# Editing a nanobody against an HD domain protein

A phenylalanine at the end of a helix was the most distinctive residue of this site on an HD domain-containing protein from Brucellaceae. Small nonpolar side chains, a serine and acidic residues accompanied it. The nanobodies described here were never made or assayed, and their structures and outcomes alike were computed.

Target sequence: MSNLETAIAVAAAAHMGQVDKNGEPYILHPIRVMQVQTTTEAQIVGVMHDMIEDTDTSLDDIYSFGFDDDIVLALNAITRRDGEDYFVYVARACSNPIARPVKIADLRDNLRASNDDESRRARYLRALDMLGENP

Starting nanobody: QVQLVETGGGSVQAGDSLTLSCAASERTGIVFQVGWYRQVPGKEREPVAALFVAFGQPNYADSVEGRFTISRDNAKNTMYLRMSSLKPEDTAVYYCAALYLIPDQGLKKYWGQGTQVTVSS

Computed backbone of the complex, before any changes:
């Protein structure tokens, strides 16, 4: 049950009706983040990484979907808390070994999509630099 | 709006079986997942069993696996939790929950009001 097909299904359901700034289905961002991952655990976390932040999905829901504790911990790590400093959050997310490659891919995808927002681009570039990673 | 109503709770002896029912008041959207949770006073509510409706795939908490069975009757819009080999530690208020997939709104969760299960040693 803790499998990639389930992760894709629940992520697509949770994001249904959401669009990005270009009017494309929002689910395509988590899918791109998933597709660059090299382990099944990172693929699962990649496709699910915005569910708690951007939908009504809770950690209890994630457990009810049948995902292992390691997946739930990684999803919790990659979800920014209210009032948390952005760079403190990035460091916290990247301390989790499953969440780290997902967060790096998330930053790269966000950078790709932010060509006309200098403030957001600068923040993402600084985050990648902090992690020792190239754009 | 969806209302969920649990029935079938009560007091039983250790080793007995009990079946809980949860009926939904109406069909809105597509039922994506149904489940049962329980809460012991002073503790957080915990998941017990869940079922993806379209795939028929159940998930169980370790503490109840092999003893509890979740099922659903689609025609009656009713789900069940068959609890066998009950133990005093299964004593709790049991809640049913359903996730509905609503077009253009995503997943929406609805809860029942709860039904007490008490297992005496």
């Amino acid at each position: 049950m803790s499998n990639l097909e389930t992760a894709i299904a629940v992520a697509a359901a949770a994001h249904m009706g959401q669009v990005d700034k270009n009017g494309e289905p929002y689910i395509l961002h988590p899918i791109r983040v998933m597709q660059v991952q090299t382990t099944t655990e990172a693929q699962i976390v990649g496709v699910m990484h915005d569910m708690i932040e951007d939908t009504d999905t809770s950690l209890d829901d994630i457990y009810s979907f049948g995902f292992d504790d390691d997946i739930v911990l990684a999803l919790n790590a990659i979800t920014r808390r209210d009032g948390e400093d952005y760079f403190v959050y990035v460091a916290r997310a990247c301390s989790n070994p499953i969440a780290r490659p997902v967060k790096i891919a998330d930053l790269r995808d966000n950078l790709r999509a932010s060509n006309d927002d200098e403030s957001r681009r600068a923040r993402y570039l600084r985050a990648l630099d902090m992690l020792g990673e190239n754009p | 709006q969806v209302q969920l109503v649990e029935t079938g709770g009560g007091s039983v002896q250790a080793g007995d079986s009990l079946t809980l029912s949860c009926a939904a008041s109406e069909r809105t959207g597509i039922v994506f997942q149904v489940g049962w949770y329980r809460q012991v006073p002073g503790k957080e509510r915990e998941p017990v069993a869940a079922l993806f409706v379209a795939f028929g795939q159940p998930n169980y908490a370790d503490s109840v696996e092999g003893r509890f069975t979740i099922s659903r009757d689609n025609a009656k819009n009713t789900m069940y939790l068959r609890m066998s080999s009950l133990k005093p530690e299964d004593t709790a208020v049991y809640y049913c929950a359903a996730l509905y997939l609503i077009p253009d709104q995503g997943l929406k969760k609805y809860w029942g009001q709860g039904t007490q299960v008490t297992v005496s040693s």

Numbering runs sequentially along each chain, without an antibody scheme. Initially, target Phe65 met binder Gln33, Phe52 and Leu99. Binder Phe32, Leu101 and Leu107 gathered around target Ala13, while binder Lys108 and Lys109 formed salt bridges with target Asp56 and Asp61, respectively.

## Candidate 1

Editing Phe32 to Tyr and Phe52 to Leu made the nanobody far less likely to bind, by the model. Binder Phe32 had covered target Val10 and Ala13, and Phe52 target Thr6, Val10 and Phe65. No reliable pose emerged. An added hydroxyl or a missing ring may have suited this largely nonpolar surface poorly.

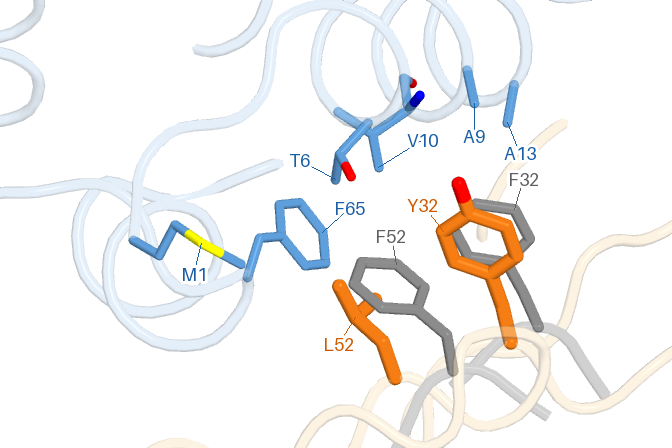
Phe32 to Tyr and Phe52 to Leu near target Val10, Ala13 and Phe65, with old side chains gray, new ones orange and target residues blue. Only one of the repeated predictions is pictured each time, with dashes for its possible hydrogen bonds; the description keeps to bonds found in a majority of the models.

## Candidate 2

With Val31 to Pro and Asp104 to Gly, the candidate outperformed the start in silico and became the running best. Binder position 31 made no lasting contact before or after, and position 104 still only grazed target Met16 and Gly17. Elsewhere, binder Pro47 gained contact with target Tyr63. Proline may have stiffened CDR1, or removing a charge may have helped.

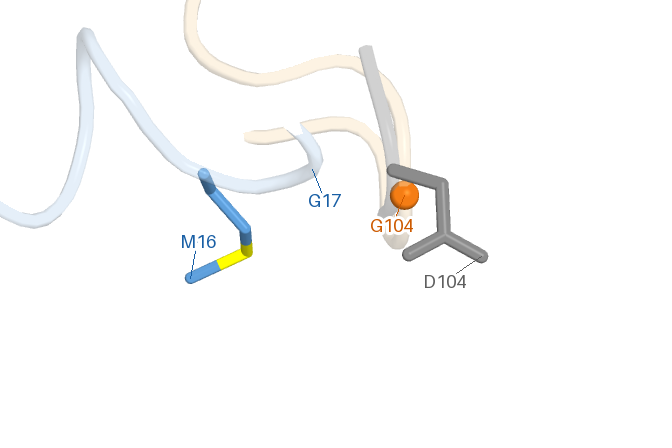
Asp104 to Gly beside target Met16 and Gly17.

## Candidate 3

Phe32 to Tyr and Phe52 to Leu, repeated on the new running best, underperformed it heavily in silico. The original rings had both rested on target Val10, and again the edited nanobody could not be placed reliably.

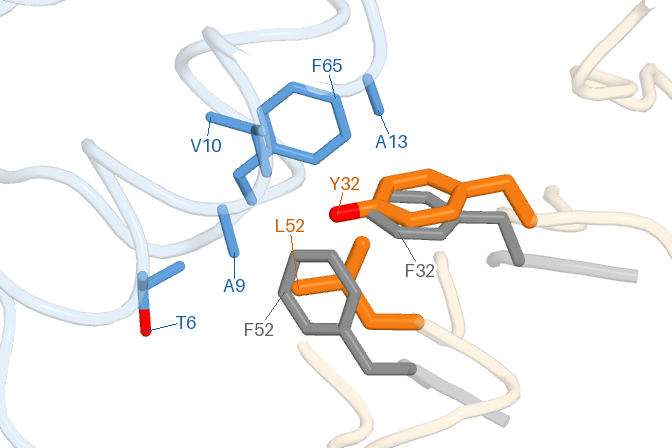
Phe32 to Tyr and Phe52 to Leu near target Thr6, Val10, Ala13 and Phe65.

## Candidate 4

After Phe32 to Ile and Phe55 to Leu, binding was much less likely, by the model. Binder Phe32 had lain against target Val10 and Ala13, whereas Phe55 merely brushed target Ala9. That made the loss of Phe32's flat ring the likelier cause, although no dependable pose supported the inference.

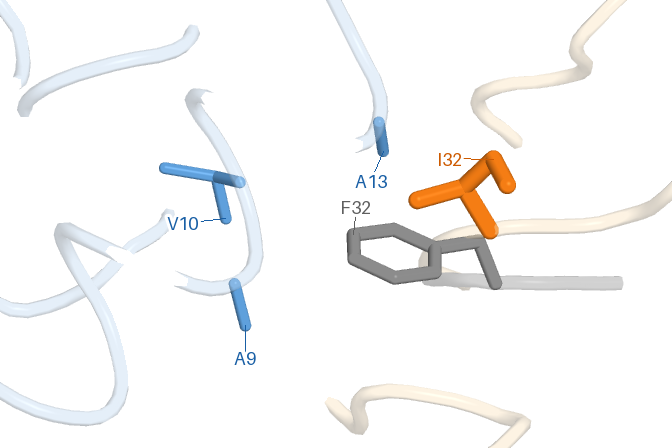
Phe32 to Ile near target Ala9, Val10 and Ala13.

## Candidate 5

Gln33 to Leu with Pro103 to Glu underperformed by a wide margin in silico, leaving the pose uncertain. Binder Gln33 had hydrogen-bonded to target Ser64, including its backbone, and touched target Phe65. Leucine's side chain cannot form such bonds, a plausible explanation given that binder Pro103 had no steady partner.

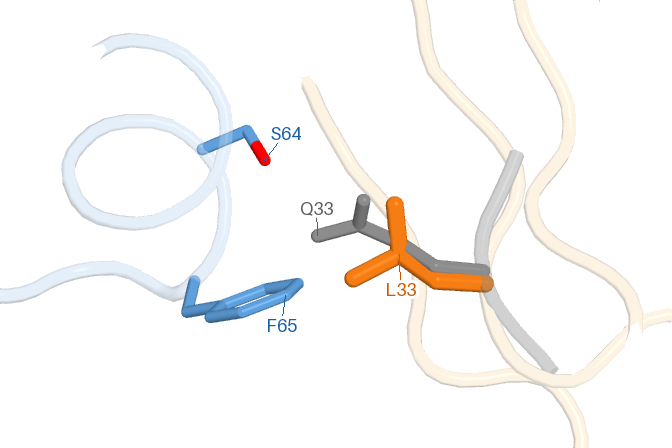
Gln33 to Leu beside target Ser64 and Phe65.

## Candidate 6

The model rated Phe52 to Leu with Leu99 to Ala far less likely to bind and found no convincing placement. Both original side chains had pressed against target Phe65, so shrinking them probably left its ring poorly covered.

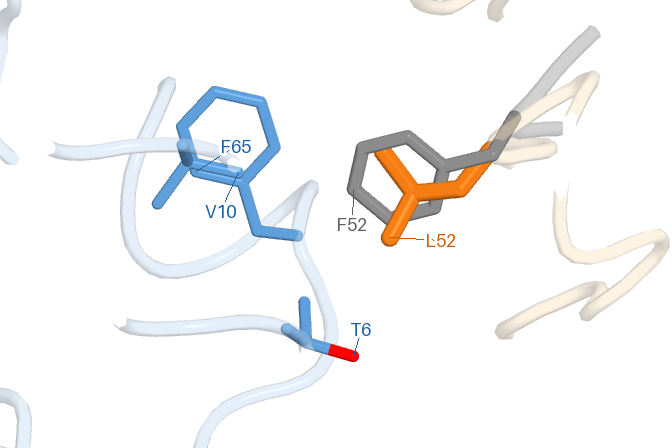
Phe52 to Leu near target Thr6, Val10 and Phe65.

## Candidate 7

Pairing Phe52 to Leu with Leu107 to Phe gave a candidate that greatly underperformed in silico. Binder Leu52 kept target Phe65 but lost Thr6 and Val10. Binder Phe107 retained target Ala13 and Ala14 and added Phe65, while the salt bridge from binder Lys108 to target Asp56 disappeared. A ring added elsewhere apparently could not offset these losses.

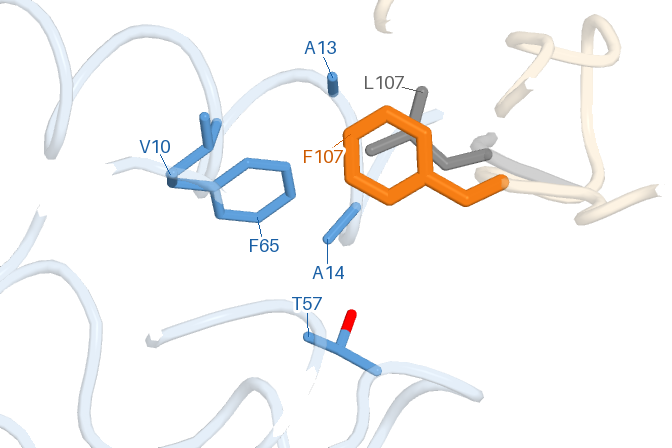
Leu107 to Phe near target Ala13, Ala14 and Phe65.

## Candidate 8

Phe52 to Leu and Gly106 to Met left the nanobody much less likely to bind, by the model, with no trustworthy pose. Binder Gly106 had skimmed target Ala13, Ala14 and Met16. Methionine may have crowded them, but the missing ring at binder position 52 was an equally plausible cause.

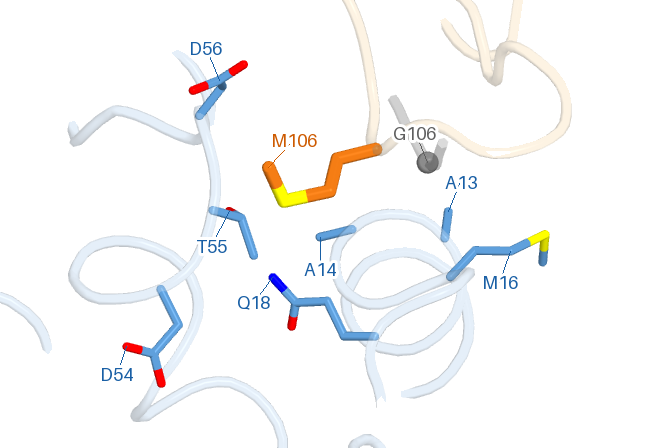
Gly106 to Met near target Ala13, Ala14 and Met16.

## Candidate 9

In silico, Phe32 to Leu with Leu101 to Tyr underperformed severely, and its placement was unresolved. Binder Leu101 had contacted target Met16 and shared target Ala13 with binder Phe32. Exchanging aromatic and aliphatic shapes may have spoiled their fit around that alanine.

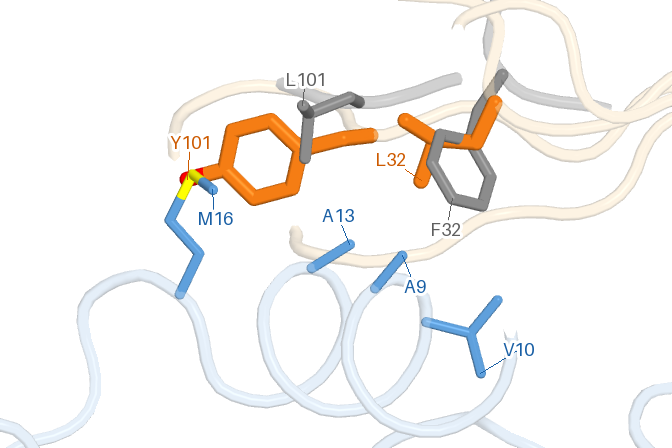
Leu101 to Tyr and Phe32 to Leu near target Val10, Ala13 and Met16.

## Candidate 10

Ala50 to Ser and Leu99 to Ile made binding less likely, by the model. Binder Ser50 stayed against target Ser64 and added a hydrogen bond to its backbone. Binder Ile99 still met target Phe65, but binder Pro47 lost target Tyr63. The new bond perhaps failed to repay the cost of stripping water from a hydroxyl, or isoleucine's branching fitted less well.

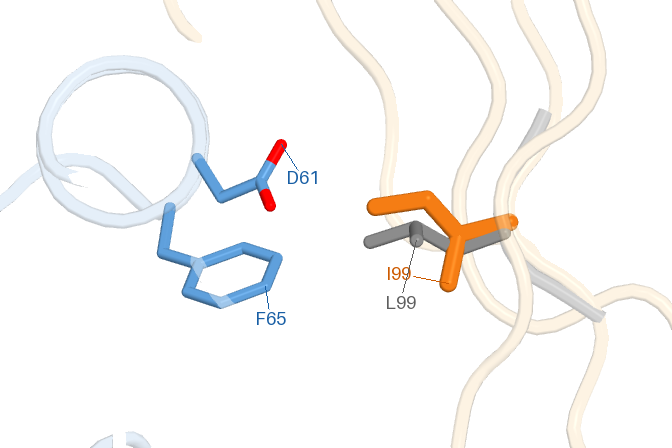
Leu99 to Ile beside target Asp61 and Phe65.

## Candidate 11

A candidate carrying Asn59 to Ser and Leu101 to Val underperformed in silico. Binder position 59 gave up target Gly66 for a glancing touch on Ser64, which binder Ala50 no longer contacted. Binder Val101 kept target Ala13 and Met16. A backbone hydrogen bond appeared between binder Gly104 and target Met16, and binder Leu107 reached target Phe65. Looser packing by the shorter side chains may have outweighed these gains.

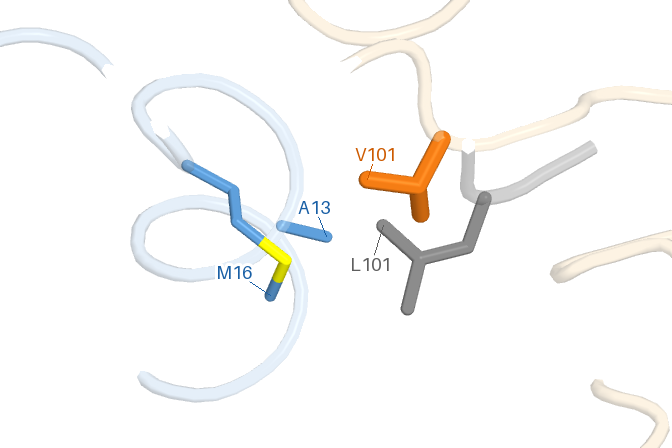
Leu101 to Val beside target Ala13 and Met16.

## Candidate 12

Phe55 to Trp and Gly104 to Ala made the nanobody more likely to bind, by the model, and both edits joined the running best. Binder Trp55 brushed target Thr6 as well as Ala9, while Ala104 remained lightly against target Met16 and Gly17. Extra nonpolar surface at the rim may have helped, but neither edit was tried alone.

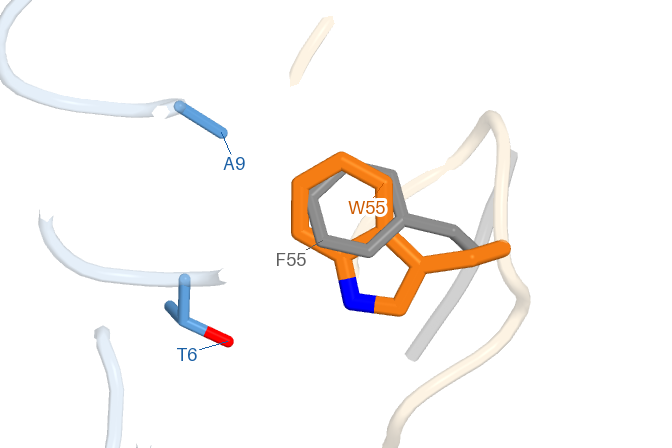
Phe55 to Trp near target Thr6 and Ala9.

## Candidate 13

Ala50 to Val with Ala104 to Ile sharply underperformed the new running best in silico. Binder Val50 still met target Ser64, and Ile104 still grazed target Met16 and Gly17. The contacts did not explain the drop, though either branched side chain may have been too bulky.

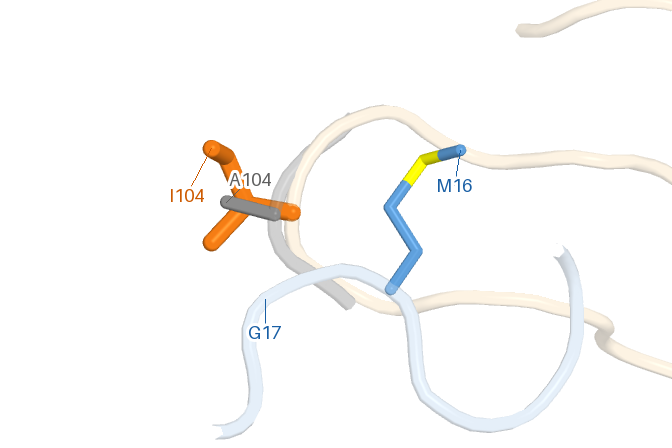
Ala104 to Ile beside target Met16 and Gly17.

## Candidate 14

With Phe32 to Leu and Leu107 to Glu, the model judged binding far less likely and gave no secure pose. The edits removed a ring from over target Val10 and Ala13 and put a charge where leucine had covered target Ala13 and Ala14. Either could have disrupted this nonpolar patch.

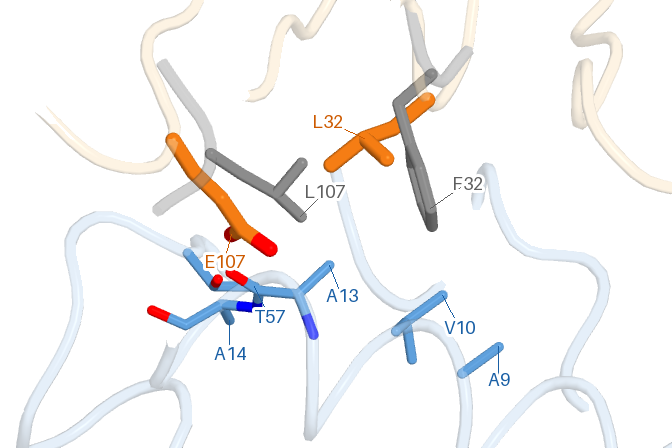
Leu107 to Glu and Phe32 to Leu, laid onto the earlier design's pose, near target Val10, Ala13 and Ala14.

## Candidate 15

Together, Leu101 to Phe and Leu107 to Gln underperformed greatly in silico. Binder Phe101 kept target Ala13 but traded Met16 for Ala14. Binder Gln107 left those alanines to hydrogen-bond with target Thr57 and the backbone of target Asp56. These polar contacts seemingly could not replace the leucines' packing.

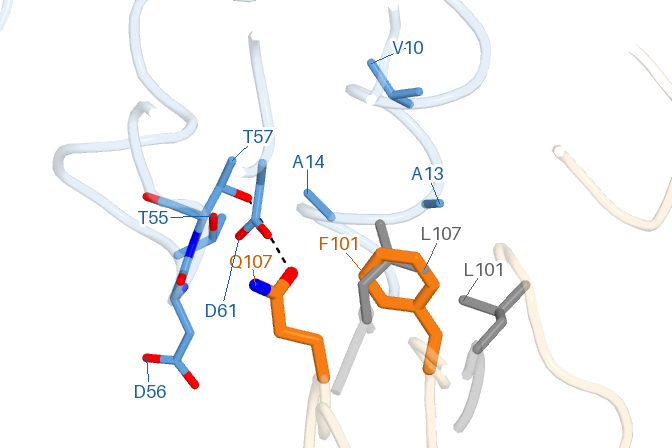
Leu107 to Gln and Leu101 to Phe near target Ala13, Ala14, Asp56 and Thr57.

## Candidate 16

Phe52 to His and Lys109 to Leu produced a candidate much less likely to bind, by the model, with no settled pose. Histidine offered a smaller, more polar ring to target Val10 and Phe65, and leucine could not keep the salt bridge to target Asp61. Either change might have been responsible.

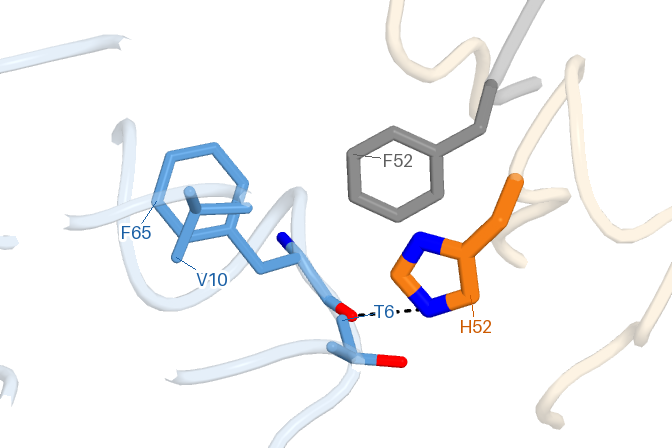
Phe52 to His near target Thr6, Val10 and Phe65.

## The final design and the target's preferences

Candidate 12 was the overall best, differing from the start by Val31 to Pro, Phe55 to Trp and Asp104 to Ala. It far outperformed the start in silico, with a moderately confident predicted interface and the same main contacts.

Final nanobody: QVQLVETGGGSVQAGDSLTLSCAASERTGIPFQVGWYRQVPGKEREPVAALFVAWGQPNYADSVEGRFTISRDNAKNTMYLRMSSLKPEDTAVYYCAALYLIPAQGLKKYWGQGTQVTVSS

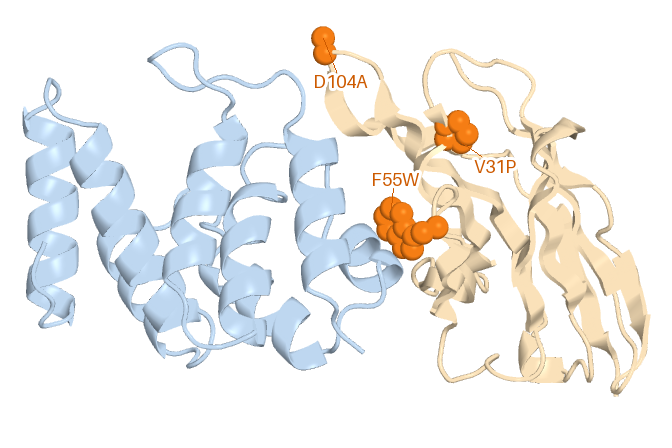
The final complex, with the target pale blue, the binder pale orange and side chains that differ from the start as orange spheres.

Because edits came in pairs, preferences at single positions remained inferences. The predictions favored phenylalanines at binder positions 32 and 52 and leucines at 99, 101 and 107, together covering target Val10, Ala13, Ala14 and Phe65. They also favored keeping binder Gln33 and a small Ala50 against target Ser64, Asn59 against target Gly66, and Lys108 and Lys109 opposite the target's aspartates.

Predicted gains came at the periphery, with proline at binder position 31, tryptophan at 55 and a small, uncharged residue at 104. The changes to avoid, by the model, were replacing the central phenylalanines, making nonpolar contact residues polar, and adding branched bulk at positions 50 and 104 together.